Designing a minibinder against the GST N-terminal domain of LUC7

The target is the GST N-terminal domain of glutathione S-transferase-like protein LUC7 from Fusarium sp.: PFGRLYSFMPNGRVFKILAAATLNGLEIEITPYQHMVDNKTPEFRAKFPAGKVPAFEGADGLLLPESDAIAQYLAQSGPYSE

The starting design is a 77-residue minibinder: SRELILFLANLVQAIADKLFAYYVKRAAKESGLPTDGDPEDIFFKLSKKDRKRINRIEMPLYRKVLREAIRIHRALN

Here is the predicted structure of the unmutated complex.
Amino acid sequence: PFGRLYSFMPNGRVFKILAAATLNGLEIEITPYQHMVDNKTPEFRAKFPAGKVPAFEGADGLLLPESDAIAQYLAQSGPYSE
Amino acid sequence: SRELILFLANLVQAIADKLFAYYVKRAAKESGLPTDGDPEDIFFKLSKKDRKRINRIEMPLYRKVLREAIRIHRALN
Repeated sequence: PFGRLYSFMPNGRVFKILAAATLNGLEIEITPYQHMVDNKTPEFRAKFPAGKVPAFEGADGLLLPESDAIAQYLAQSGPYSE
Repeated sequence: SRELILFLANLVQAIADKLFAYYVKRAAKESGLPTDGDPEDIFFKLSKKDRKRINRIEMPLYRKVLREAIRIHRALN
């Protein structure tokens, strides 16, 4: 996959992210069973110091918080960006 | 294009937000909770059972809206 999205579901801030990924043909790992990942854990906070979701981790290691930023990144990163 | 993708994604988001707000406010009214304010804040004041029910209803509707967005995207490309 292109990356992993950390979030609970439903999360009102996630819909545009999922849509941007799908529209741009990007496969992202959404882990519905793992939505309950505790965003307060030391492991999560080391990657995302604000401790908030949605949060994106790219397959290349990019760590990107904030739903609007994630959506913009996905929209520019796939085969339909042009 | 990036711009078209963002336009469609924002449109899907806007529709999904209206659906979410509708079901959240309905559940809040049924539970005697205030219905004014940010739907996300209201949602987290609902019982776990109500939150699961809303998810079960909204996700299929979101998928239908997304399918339409995909159709539009393909027609314009």

The site centres on a target helix carrying R13, F15, K16, A19, A20, T22 and L23. The target loop with F8, M9 and P10 lies at one end, and A75 and the tail from Y80 to E82 at the other. Binder helices 1 and 3 run along the site, while helix 2 meets the loop. Every structure and binding effect here is computed rather than measured, so each is at best an informed guess.

1. Q: E40, in binder helix 2, forms a salt bridge with target R13. What does E40H do? A: Predicted binding is about the same, and the starting design stays. Histidine only grazes R13, which suggests that the charge pair is dispensable in this design.

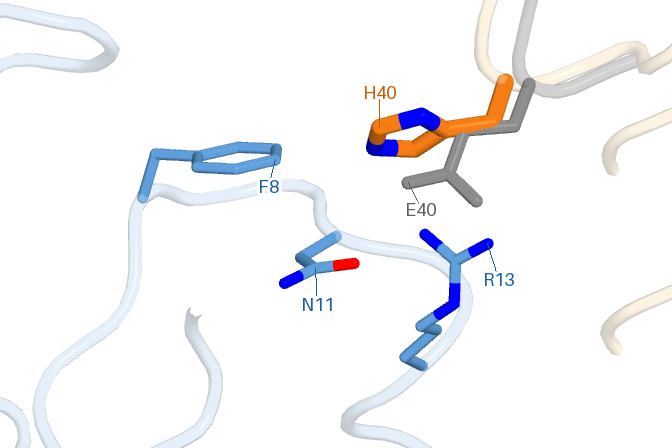
E40H, with the old side chain in gray, the new one in orange, and target F8, N11 and R13 in blue. Each close-up shows one of several predicted models, with close polar atoms joined by dashes; some don't hold up in repeat predictions, and the text doesn't count them.

2. Q: How does E40N fare, with a short, neutral amide replacing that same partner of target R13? A: It too leaves predicted binding essentially unchanged and is not kept. Asparagine brushes target G12 and R13, and binder F20 gains contact with target P10. A polar side chain may be enough here.

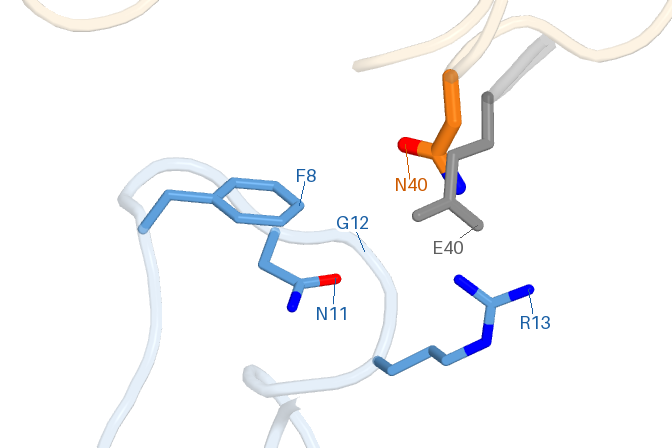
E40N beside target F8, N11, G12 and R13.

3. Q: L66, in binder helix 3, rests against target A19 and T22. What follows from L66K? A: This mutant is predicted to bind worse than the start. Lysine hardly reaches either residue, and binder Y62 loses its hydrogen bond to the backbone of A19. A charge probably suits this largely nonpolar patch poorly.

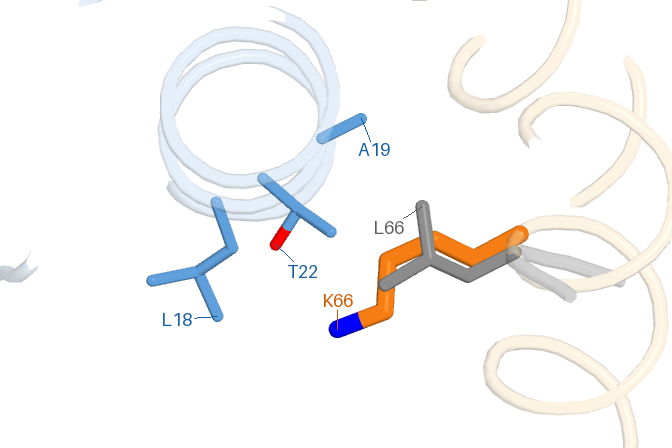
L66K beside target L18, A19 and T22.

4. Q: What about L66F, which turns the leucine on target A19 and T22 into an aromatic residue? A: It is a better predicted binder and becomes the best design so far. The ring lies against target F15, L18 and A19, and binder V12 also meets F15. Binder Q13 loses its hydrogen bonds to the target backbone, but the broader hydrophobic packing seems to outweigh that.

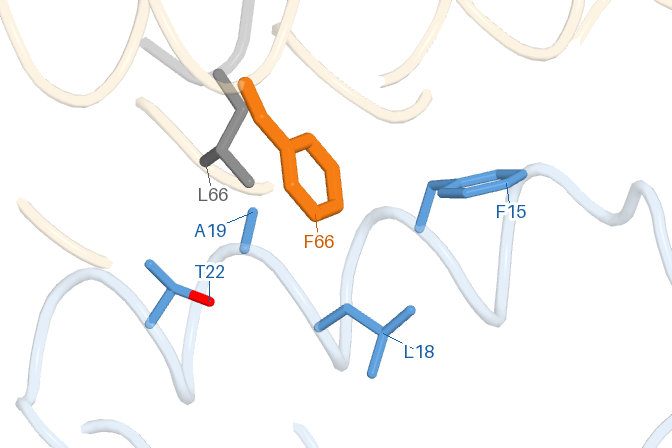
L66F among target F15, L18, A19 and T22.

5. Q: In the best design so far, F44 of helix 2 touches target F8 and H35. What happens when F44Y adds a hydroxyl? A: The result is a poorer predicted binder. Tyrosine makes only glancing contact with target F8, M9 and M36, and binder Q13 loses a hydrogen bond to target K16. The hydroxyl may keep the ring from seating closely.

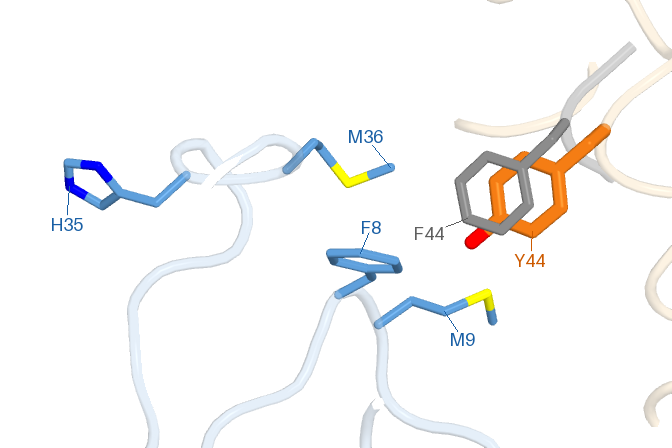
F44Y near target F8, M9, H35 and M36.

6. Q: Binder F66 covers target F15, L18 and A19. How does F66D compare? A: It is predicted to bind worse, so F66 stays. Aspartate forms a hydrogen bond with target T22 but gives up the ring's packing. Taken with lysine, this suggests that the position needs hydrophobic surface more than a polar partner.

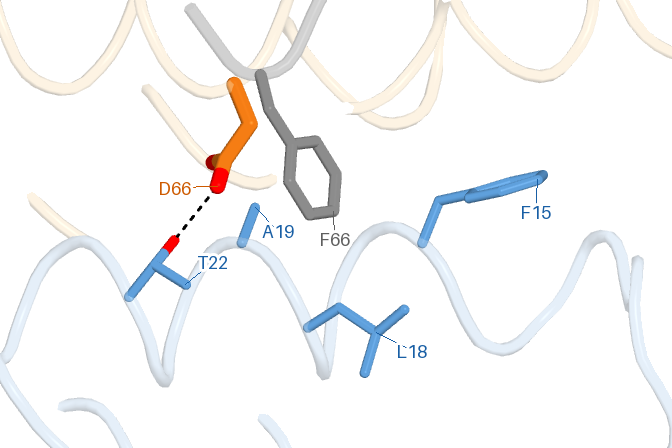
F66D among target F15, L18, A19 and T22.

7. Q: Y62, a turn from F66 in binder helix 3, now leans on target P10 and F15. What comes of removing its hydroxyl with Y62F? A: The mutant is predicted to bind better, and Y62F joins L66F in the best design so far. Phenylalanine stays on F15 and gains no new partner. The hydroxyl has no hydrogen bond to the target in the L66F design, so removing it may avoid burying an unsatisfied polar group.

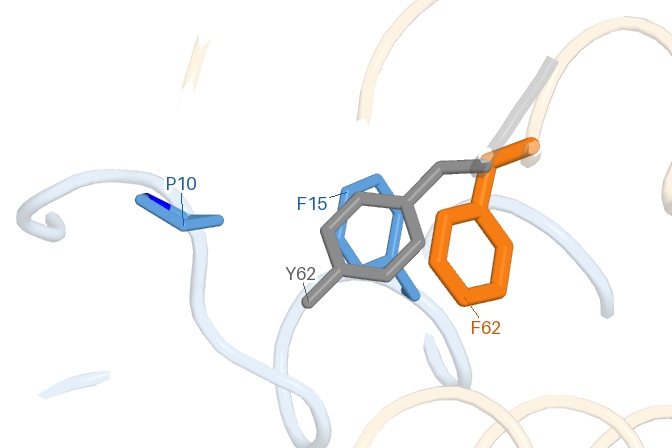
Y62F beside target P10 and F15.

8. Q: I5, in binder helix 1, sits among target A20, L23, N24, A75 and Y80. What does I5Y do? A: It makes a far poorer predicted binder. Tyrosine keeps most of those neighbours and hydrogen-bonds to the backbone of Y80, but binder S1 and R2 lose their backbone bonds to the target's tail. The larger ring probably pushes the two chain ends apart.

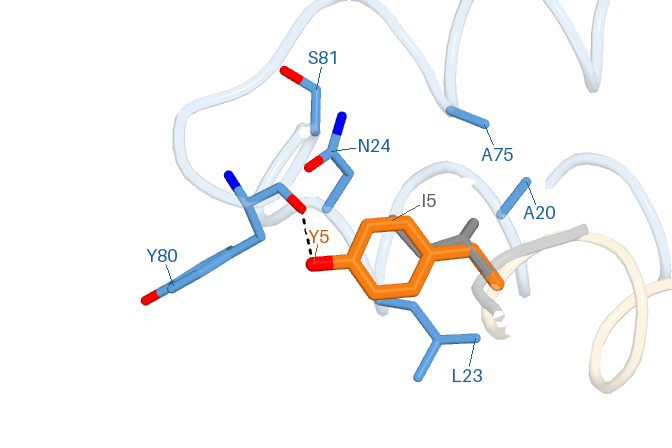
I5Y among target A20, L23, N24, A75, Y80 and S81.

9. Q: Binder E40 now touches target F8 as well as pairing with R13. How does E40M fare? A: This mutant is predicted to bind much worse. Methionine keeps F8 without the salt bridge, while binder N55 and E58 lose contact with target M9 and P10, respectively. Histidine and asparagine give up the bridge harmlessly in the starting design, so the cause may be lost polarity or the changed background.

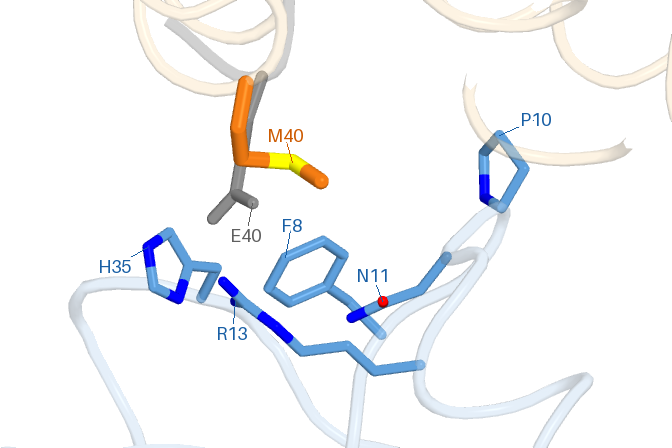
E40M near target F8, P10, R13 and H35.

10. Q: I70, in binder helix 3, contacts target T22. What is the effect of shortening it with I70V? A: A better predicted binder results, and the best design so far is now Y62F/L66F/I70V. Valine touches both T22 and L23 of the target. The smaller branched side chain may let the helices settle together more comfortably.

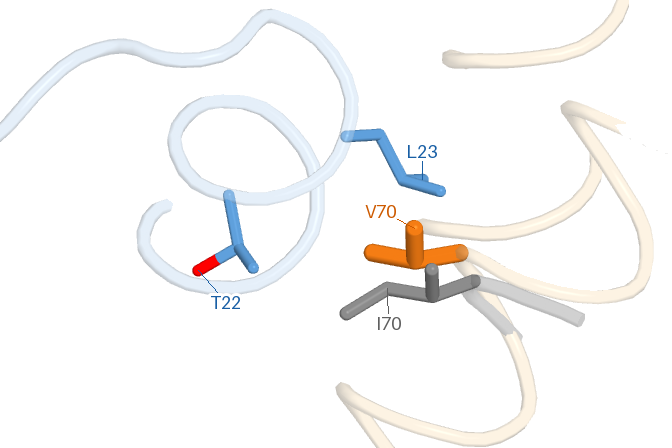
I70V beside target T22 and L23.

11. Q: E58, in binder helix 3, lies against target P10 and F15. What does E58Y bring? A: It is predicted to bind far worse. Tyrosine touches the same residues, but nearby binder I54 and N55 lose contact with target P10 and M9, respectively. Its bulk may disturb the fit against the loop, though the lost charge could also matter.

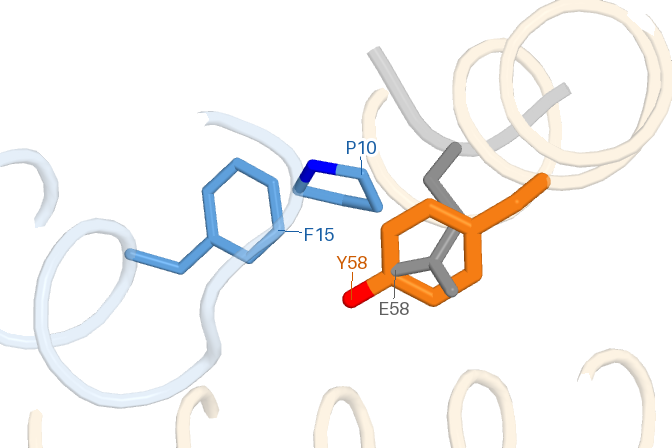
E58Y beside target P10 and F15.

12. Q: R74, near the end of binder helix 3, hydrogen-bonds to the backbone of target L23 and rests on target Y80. How does R74K compare? A: It is a poorer predicted binder. Lysine keeps the positive charge but finds no lasting contact with the target. Arginine's reach and flat, hydrogen-bonding guanidinium group are probably what count.

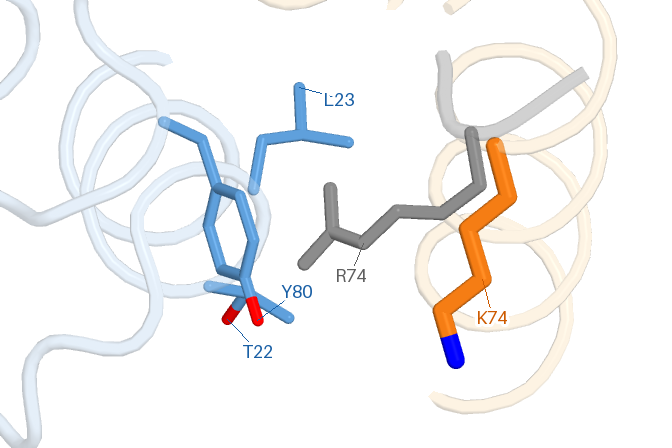
R74K near target T22, L23 and Y80.

13. Q: R2, in binder helix 1, touches target A75 and Q76 and bonds backbone to backbone with target S81. What happens with R2Y? A: Predicted binding holds about level, and R2 is retained. Tyrosine preserves these contacts and also leans on S81. A backbone bond needs no particular side chain, which may explain the tolerance.

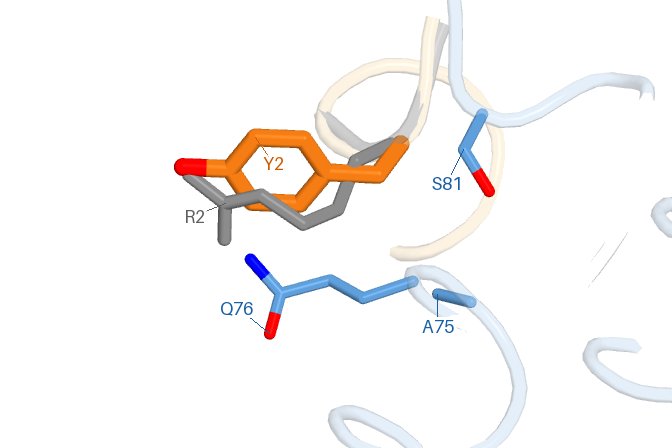
R2Y beside target A75, Q76 and S81.

14. Q: What does I5F do, placing a ring without a hydroxyl where binder I5 meets target A20, L23, N24, A75 and Y80? A: The mutant is predicted to bind much worse. Phenylalanine loses Y80, and binder S1 loses its backbone bonds to target Y80 and E82. Both aromatic residues disturb the tail pairing, pointing to ring size or shape as the likely problem.

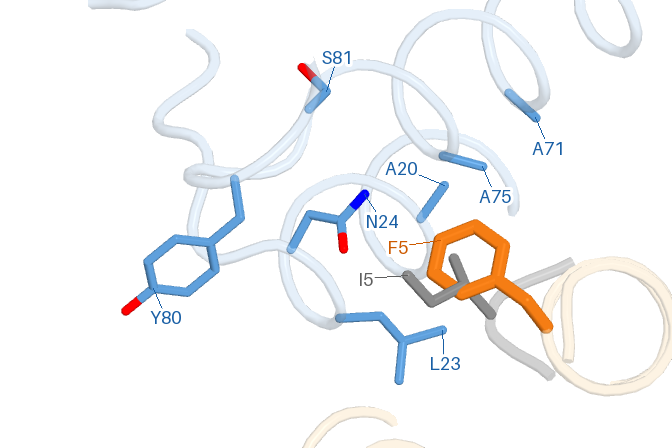
I5F among target A20, L23, N24, A75 and Y80.

15. Q: A16, in binder helix 1, faces target F15. What follows from enlarging it with A16I? A: This is a much poorer predicted binder. Isoleucine still touches F15, but binder V12 no longer does, and binder Q13 trades its hydrogen bond with target K16 for one with the backbone of target G12. The added bulk seems to crowd the packing around F15.

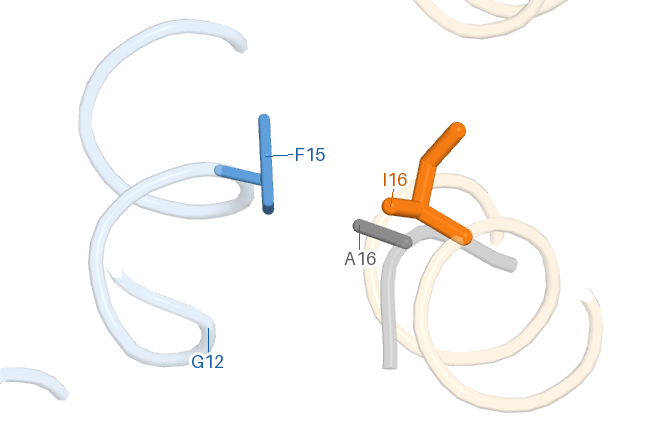
A16I beside target G12 and F15.

16. Q: S1, just ahead of binder helix 1, makes backbone hydrogen bonds with target Y80 and E82. How does S1R fare? A: It is predicted to bind far worse. Arginine only skims target Y80 and S81, binder R2 loses its bond to S81, and binder I5 loses target N24 and Y80. There may be too little room for a long side chain when the backbones pair.

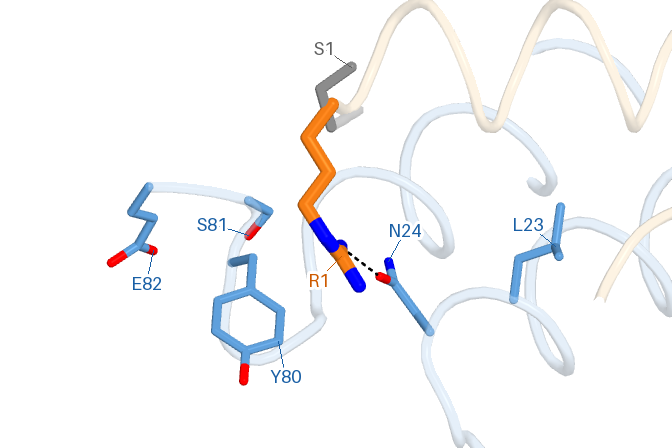
S1R near target N24, Y80, S81 and E82.

17. Q: A9, in binder helix 1, lies against target K16 and A20. What is the effect of A9L? A: The mutant is a far poorer predicted binder. Its placement on the target is too uncertain for new contacts to be read. A plausible inference is that the helices approach too closely here to admit leucine.

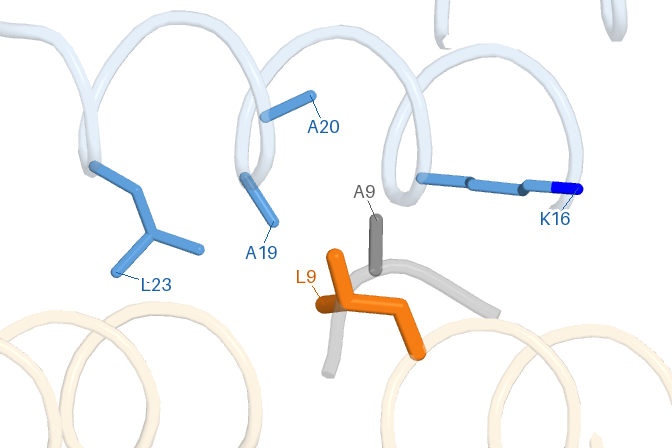
A9L with target K16, A19, A20 and L23.

18. Q: N55, in binder helix 3, contacts target M9 and P10. What does N55D change? A: Predicted binding is much the same, and N55 stays. Aspartate keeps both neighbours, suggesting that shape matters more than charge at this position.

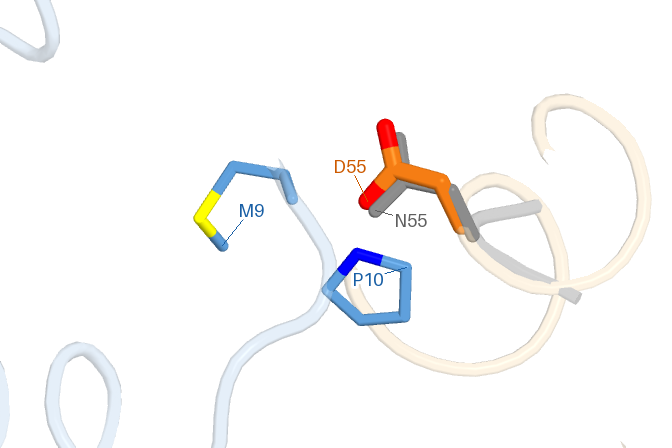
N55D beside target M9 and P10.

19. Q: What about S1F, which puts an aromatic ring on the binder residue paired with the backbone of target Y80 and E82? A: It is predicted to bind much worse. Phenylalanine merely brushes Y80, and binder R2 and I5 lose the same contacts as with S1R. Similar damage from such different chemistries suggests that size is the cause.

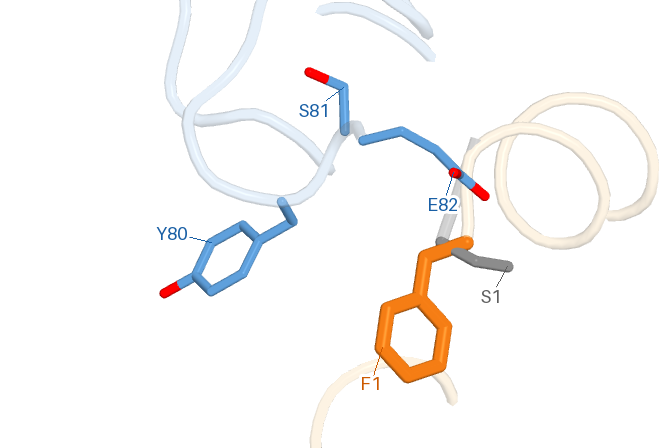
S1F beside target Y80, S81 and E82.

The best design overall is Y62F/L66F/I70V, a far better predicted binder than the start, with a confidently modelled interface: SRELILFLANLVQAIADKLFAYYVKRAAKESGLPTDGDPEDIFFKLSKKDRKRINRIEMPLFRKVFREAVRIHRALN

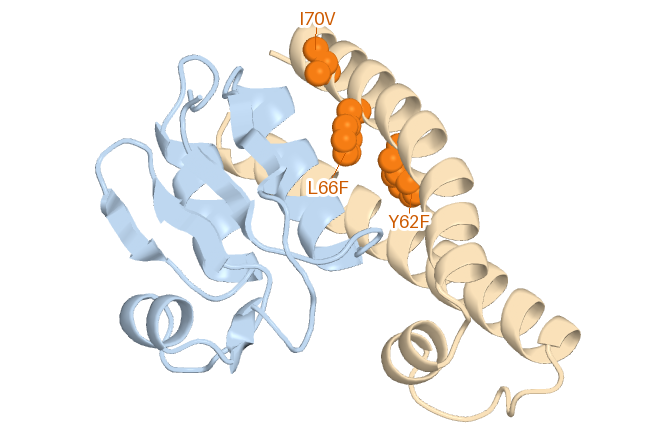
The final complex, with the target in pale blue, the binder in pale orange and the Y62F/L66F/I70V side chains as orange spheres.

What, then, does this target want from a binder? The predictions favor a well-fitted hydrophobic face on binder helix 3: phenylalanine at 62 against target F15, phenylalanine at 66 across target F15, L18 and A19, and a compact valine at 70 against target T22 and L23. They prefer arginine to lysine at binder position 74, where it reaches the target backbone.

Along binder helix 1 and just ahead of it, the predictions favor modest side chains: serine at 1 and isoleucine at 5, which preserve backbone pairing with the target's tail, and alanine at 9 and 16, close against the target helix. On helix 2 they favor phenylalanine at 44 and a polar residue at 40. Tyrosine at 2 and aspartate at 55 are tolerated without clear gain.

For predicted binding, the things to avoid in the binder are added bulk at 1, 5, 9 and 16, tyrosine at 44, 58 and 62, methionine at 40, and a charge of either sign at 66.